# Designing a minibinder for a STAS/SEC14 domain-containing protein

The target is a STAS/SEC14 domain-containing protein from Gammaproteobacteria.

Target sequence: MTDSAGTTTDYKISIDSNAHYIFVDVLRPMTSELGRRCAEDAVRLGERNGIKCFLVDLRGSPNIQSTLPNYQFAYHDMKELGFPKDSRSALLIDPDDRSHDFMETVFNNAGYNIRIFTDPERALAWLSS

Starting binder sequence: SVEYLLELAVNFTKEMLKKIKREEKKGTKEARKKIRRLMRYMKEFFEEVIEAIEKELKKEKKQ

Folding the sequences together gives this model.
């Protein structure tokens, strides 16, 4: 029942055992290049399995891109890779990590339903609501 | 290209102005904190746009 789309030294992608969401475990600091690969693989796996909920684990993975390339990612790259606007993406971050706040702002400006959480149980509850 | 950079800058500015106006209406301490954060994002963004434009100008000099 579980389908794994990709495992590299940079990230791991899998389907939740109950097929409710795609789990993306990010293992390196986030960049636009890594974000493109993660998002494309996650969307492909979601399409194959009818899943539009994503849990992205960014704990230990601060965003190291500056504002211009980050905005370009939200404005251009997400559109080009076909990221679904009727999806939900919960981003798990460390409590003191503010490096992803800009991306949450600009993703929501672009119309994507993406939210930051520090509590995994809250993130999962939001994805299922 | 410079045209693409300007398009991004226009879109970003419109989105951020809309958010700032929304927060100004709230008038709370939290809203003022958010406005300052949005202003910092704008400063960083435009500094990078200027840097990108400077690179394009240098390319034209080499030609």
């Amino acid at each position: 029942m579980t389908d794994s789309a990709g495992t590299t030294t940079d990230y791991k992608i899998s389907i939740d055992s109950n097929a409710h969401y795609i789990f993306v475990d990010v293992l390196r600091p986030m960049t636009s290049e890594l974000g493109r690969r993660c998002a494309e693989d996650a969307v492909r796996l979601g399409e194959r399995n009818g899943i539009k909920c994503f849990l992205v684990d960014l704990r230990g993975s601060p965003n190291i891109q500056s504002t211009l390339p980050n905005y370009q990612f939200a404005y251009h790259d997400m559109k080009e890779l076909g990221f679904p606007k009727d999806s939900r993406s919960a981003l798990l971050i460390d409590p003191d990590d503010r490096s992803h706040d800009f991306m949450e702002t600009v993703f929501n400006n672009a119309g994507y339903n993406i939210r930051i959480f520090t509590d995994p149980e809250r993130a999962l509850a939001w994805l299922s609501s | 290209s410079v045209e693409y950079l300007l398009e991004l800058a226009v879109n970003f500015t419109k989105e951020m102005l809309k958010k700032i106006k929304r927060e100004e209406k709230k008038g709370t301490k939290e809203a003022r904190k958010k406005i300052r954060r949005l202003m910092r994002y704008m400063k960083e963004f435009f500094e990078e746009v200027i840097e990108a434009i400077e690179k394009e100008l240098k390319k034209e000099k080499k030609q």

All structures and binding effects described here are computed, and none has been measured.

## E15->I

Each variant is compared with the baseline, the best design so far, which at first is the starting binder. Its E15, in helix 1, hydrogen-bonds to target Y71 and rests against target N109.

With isoleucine here, the predicted effect is strongly negative. The binder no longer has a reliable placement on the target. Isoleucine is nonpolar and branches next to the backbone, so it probably makes a poor neighbor for these polar groups.

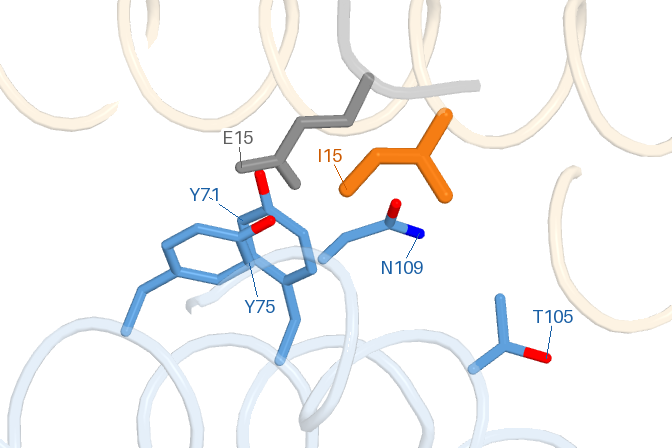
E15->I near target Y71, Y75, T105 and N109, with the old side chain in gray, the new one in orange and target residues in blue. Only one of the repeated predictions is pictured each time, with dashes for its possible hydrogen bonds; a bond that most other predictions lack is treated as absent in the text.

## M16->T

The next residue in the binder's first helix, M16, only grazes target N109.

Threonine has a negative predicted effect, and the binding position becomes uncertain. So faint a contact hardly explains this. Methionine may support the binder's own packing, and threonine is also less favorable in a helix.

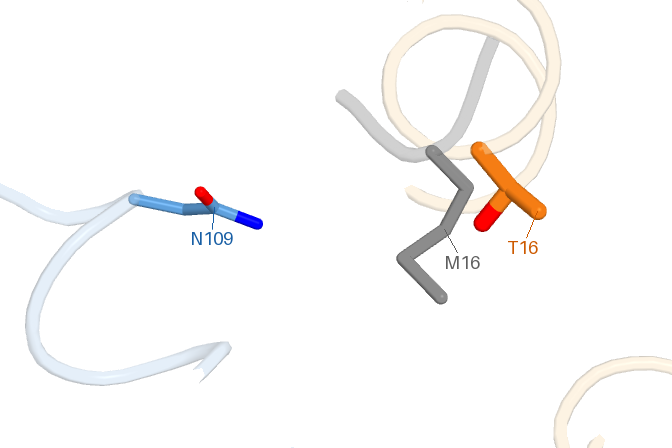
M16->T beside target N109.

## F12->I

Binder F12, in helix 1, lies against the aromatic rings of target Y71 and F102.

The change to isoleucine is predicted to have a large negative effect. No convincing complex emerges. Hydrophobic character alone seems insufficient here, perhaps because isoleucine lacks the reach and flat face of a ring.

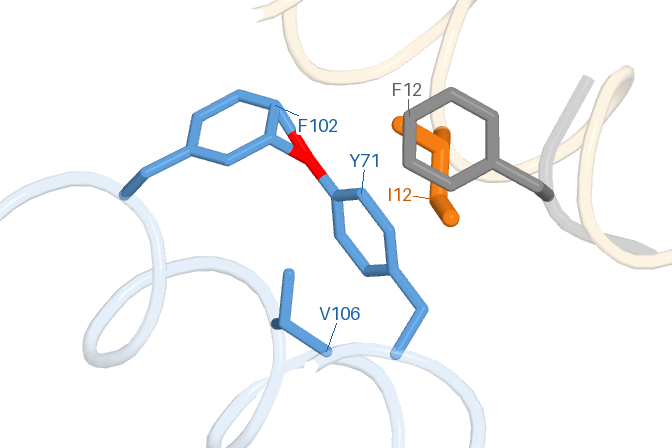
F12->I with target Y71, F102 and V106.

## Y41->E

In the binder's second helix, Y41 packs against target F102 and hydrogen-bonds to its backbone.

The predicted effect of glutamate is strongly positive, and this variant becomes the baseline. E41 still touches F102, and now packs against and hydrogen-bonds to target T105. Elsewhere, binder F12 reaches target V106, binder M16 meets T105, and binder R37 bonds to the backbone of target D101. Packing is lost between binder Y4, N11 and K19 and target Q72, Y75 and T105, respectively. Such widespread shifts suggest that the slimmer side chain lets the binder settle differently against the target helix carrying F102 and T105.

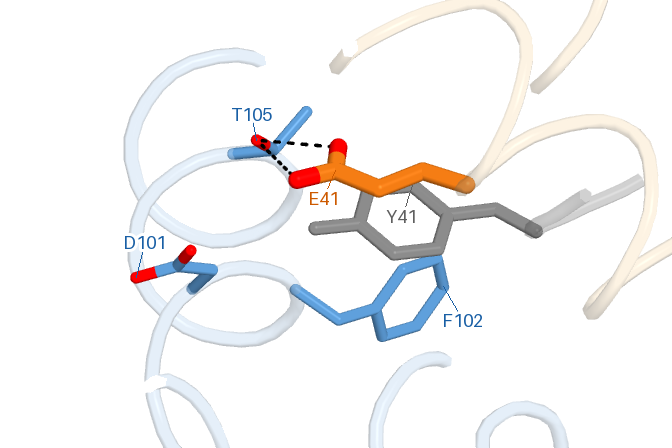
Y41->E with target D101, F102 and T105.

## E48->L and A52->K

Both binder positions lie in helix 2. E48 hydrogen-bonds to target S66 and T67 and to the backbone of T67 and L68, while packing against S66 and L68. A52 just brushes target L68.

Together, the changes have a large negative predicted effect. The modelled binder finds no dependable position. Glutamate is well suited to capping exposed backbone NH groups at the start of a helix, which leucine cannot do. That is a plausible cause, but the lysine may also contribute.

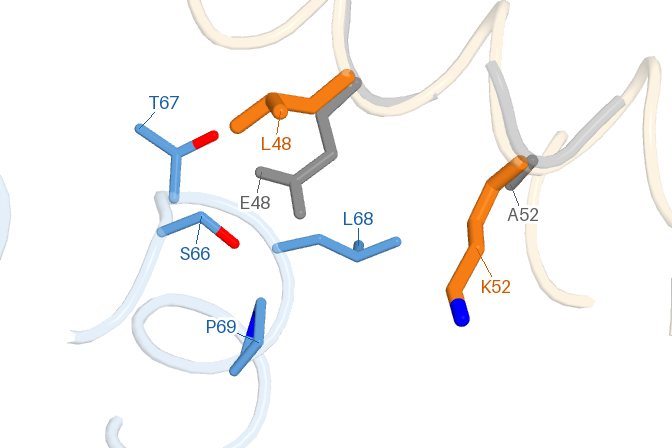
E48->L and A52->K overlaid on the baseline's pose, with target S66, T67, L68 and P69.

## L8->I and L38->Y

Binder L8, in helix 1, packs against target Y71, while binder L38, in helix 2, makes only glancing contact with target T105.

For this pair the predicted effect is positive, and both changes enter the baseline. I8 keeps the Y71 contact, and the larger Y38 packs against T105. Binder K19 also returns to T105, although binder Y4 loses its hydrogen bond to target Q72. Fuller packing around T105 could explain the gain, but neither change is tested alone.

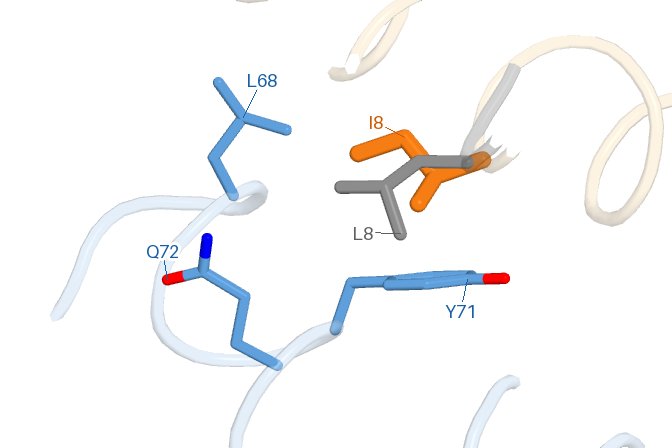
L8->I with target L68, Y71 and Q72.

## L5->E and M16->F

This variant alters two residues in the binder's first helix. L5 sits at the fringe of target L68, and M16 now packs against target T105.

A strongly negative effect is predicted. The binder's placement becomes unreliable. Glutamate puts a charge near a hydrophobic residue, and a rigid ring may not fit where flexible methionine does. Either or both could be responsible.

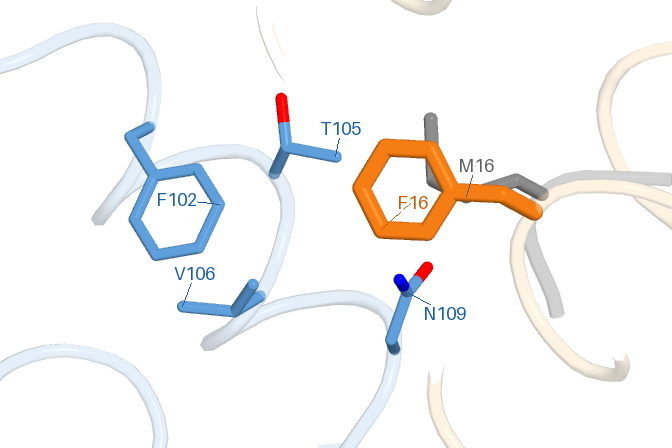
M16->F with target F102, T105, V106 and N109.

## F45->V

From helix 2, binder F45 spans target T67, L68, Y71 and F102.

Valine's predicted effect is negative and large. V45 retains T67 and F102 but misses L68 and Y71. New packing appears, with binder L5 on target L68, binder F12 on target T105 and binder E48 on T67. Meanwhile, binder N11 loses hydrogen bonds to target Y71 and Y75, and binder K19 leaves T105. The small side chain probably leaves a gap that this rearrangement cannot fill.

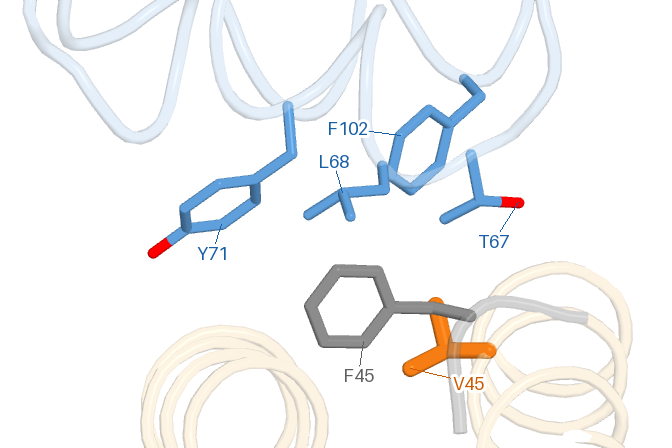
F45->V with target T67, L68, Y71 and F102.

## A9->L

Binder A9, in helix 1, has no lasting contact with the target.

Leucine brings a positive predicted effect and is carried into the baseline. L9 makes no lasting target contact either. Binder Y4 regains its hydrogen bond to target Q72, while binder N11 loses one to target Y75. This exchange does not clearly explain the gain, which may come from better packing within the binder.

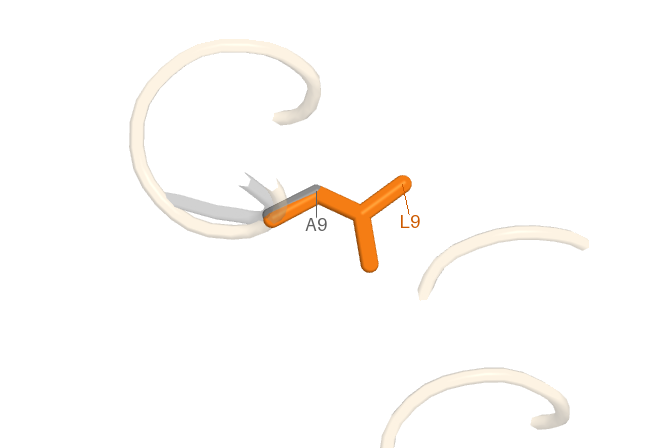
A9->L, with no target residue close enough to be drawn.

## F12->K

In the current baseline, binder F12 contacts target V106 as well as Y71 and F102.

With lysine, the predicted effect is heavily negative. There is no well-defined bound arrangement. Burying a charge among these side chains is likely to be costly, and the earlier isoleucine variant suggests that losing the ring matters too.

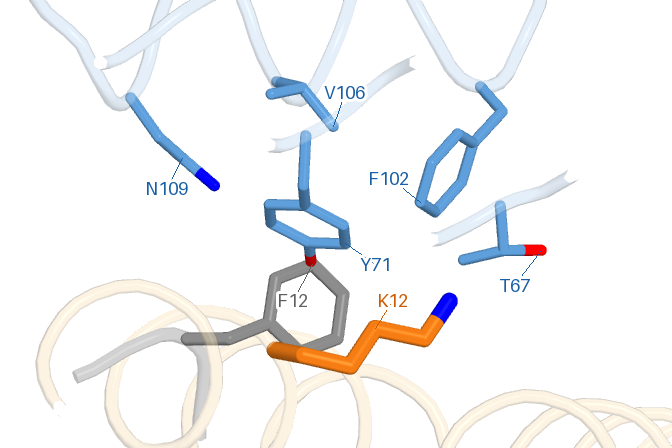
F12->K with target T67, Y71, F102, V106 and N109.

## A52->V

Binder A52, in helix 2, lies just within reach of target L68.

The predicted effect of valine is neutral, so the baseline keeps alanine. V52 also only skims L68, and its extra bulk apparently adds no useful packing.

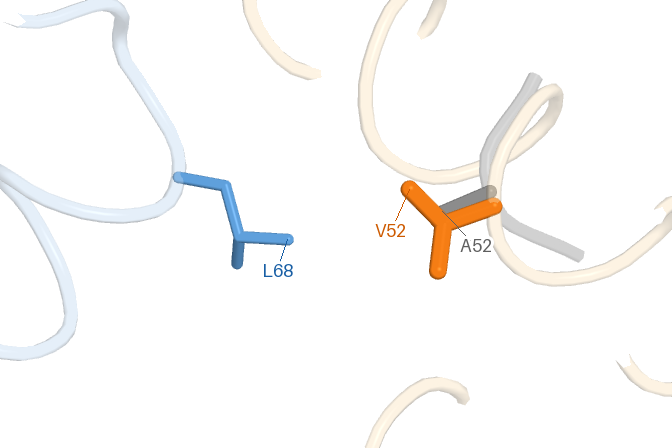
A52->V beside target L68.

## R37->Q

Binder R37, in helix 2, forms a salt bridge with target E104 and hydrogen-bonds to target T105 and the backbone of target D101. It also packs against D101 and sits near the like charge of target R98.

Glutamine has essentially no predicted effect, and arginine stays. Q37 keeps only the D101 packing, while binder Y38 picks up its T105 contact again. Relief from charge repulsion may offset the lost bonds, or those bonds may contribute little in competition with water.

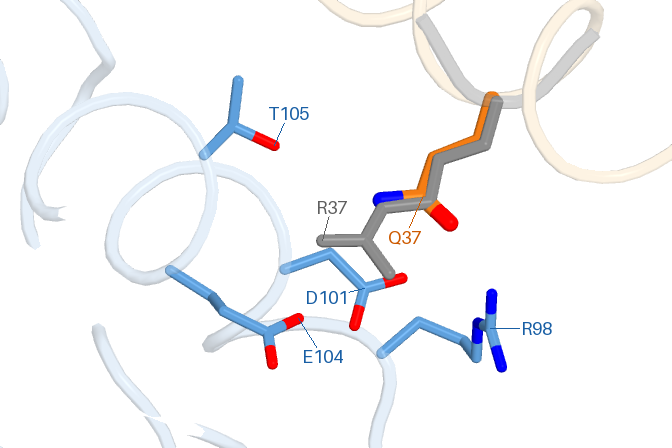
R37->Q with target R98, D101, E104 and T105.

## E15->D

By now, binder E15 packs against target N109 without its original hydrogen bond to target Y71.

Shortening it to aspartate is predicted to be neutral, and the baseline is retained. D15 keeps the N109 contact. Set beside the isoleucine variant, this suggests that polarity or charge matters more than length, although the two are tested on different baselines.

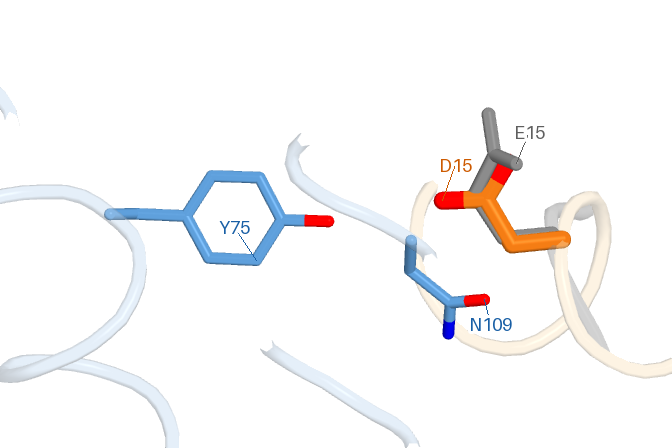
E15->D with target Y75 and N109.

## F12->K and E48->D

Binder F12 sits against target Y71, F102 and V106, and binder E48 hydrogen-bonds to the target stretch from S66 to L68.

The combination has a strongly negative predicted effect. No trustworthy placement is found. Because F12->K does the same by itself, this variant cannot show whether the shorter aspartate would serve at position 48.

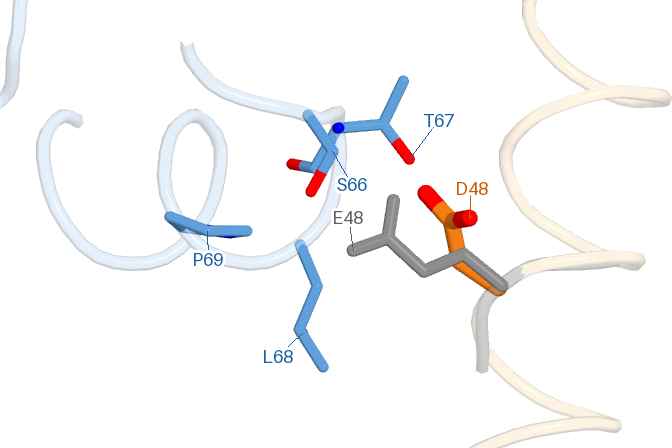
E48->D overlaid on the baseline's pose, with target S66, T67, L68 and P69.

## Y4->L and F45->M

Binder Y4, in helix 1, hydrogen-bonds to target Q72, and binder F45 covers target T67, L68, Y71 and F102.

Here the predicted effect is negative. L4 has no stable target contact, and M45 keeps T67, L68 and Y71 but loses F102. Binder I8 and V49 gain packing on L68, and binder E41 no longer lies near the like charge of target D101. These apparent benefits may be outweighed by the missing hydrogen bond, the missing ring at position 45, or both.

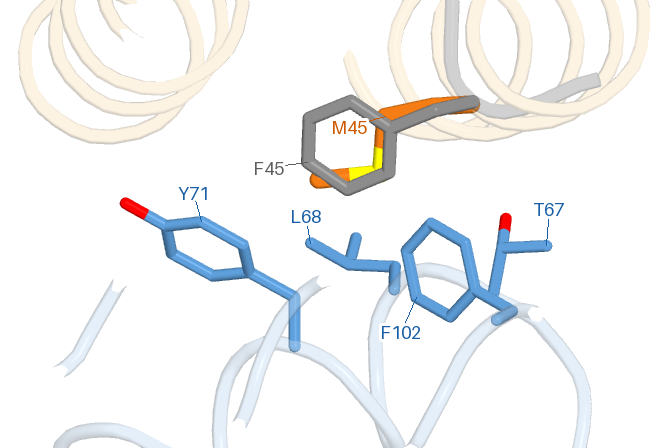
F45->M with target T67, L68, Y71 and F102.

## M16->Q

Binder M16 packs against target T105 in the baseline.

Glutamine, similar in length but polar, gives a negative predicted effect. Q16 trades T105 packing for a hydrogen bond to target N109. Binder K19 also loses its T105 packing, and binder Y4 its bond to target Q72. Among like charges, binder R40 comes near target R98, while binder E41 moves clear of target D101. Taken with the threonine variant, this suggests that position 16 prefers a long, nonpolar side chain.

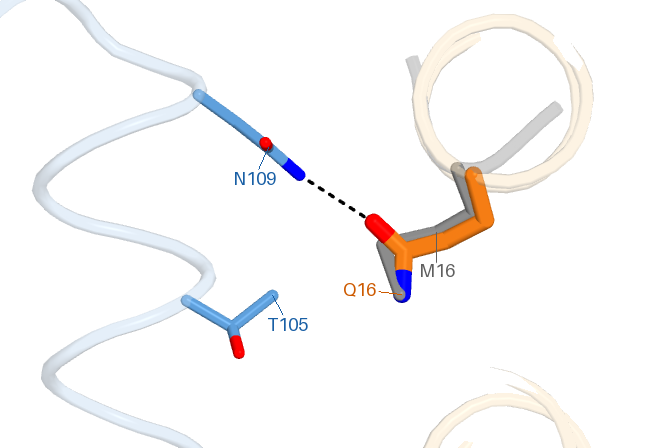
M16->Q with target T105 and N109.

## The resulting design

The best design overall carries L8->I, A9->L, L38->Y and Y41->E. Its predicted binding is far better than that of the starting binder, and its interface is modelled with confidence.

Final binder sequence: SVEYLLEILVNFTKEMLKKIKREEKKGTKEARKKIRRYMREMKEFFEEVIEAIEKELKKEKKQ

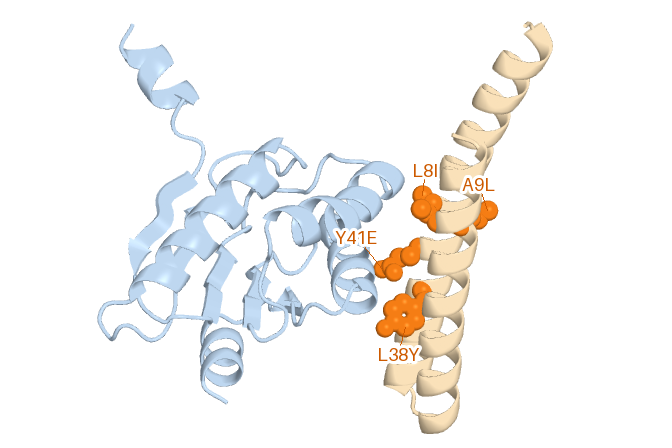
The final complex, with the target in pale blue, the binder in pale orange and side chains that differ from the start as orange spheres.

## What this target wants from a binder

The predictions favor an aromatic core, with binder F12 against target Y71, F102 and V106, and binder F45 across target T67, L68, Y71 and F102. Smaller aliphatic residues fare poorly at both positions, as does lysine at 12.

Around target T105, they favor glutamate over tyrosine at binder position 41, and methionine over threonine or glutamine at 16. Binder position 15, beside target N109, accepts either acidic residue but appears to disfavor isoleucine. Binder E48 is worth keeping for its hydrogen bonds to target S66 through L68, although it is never changed alone.

Leucine at binder position 9 is favored without touching the target, and I8 and Y38 are supported only as a pair. There is more freedom at binder positions 37 and 52, where glutamine and valine, respectively, leave predicted binding about the same.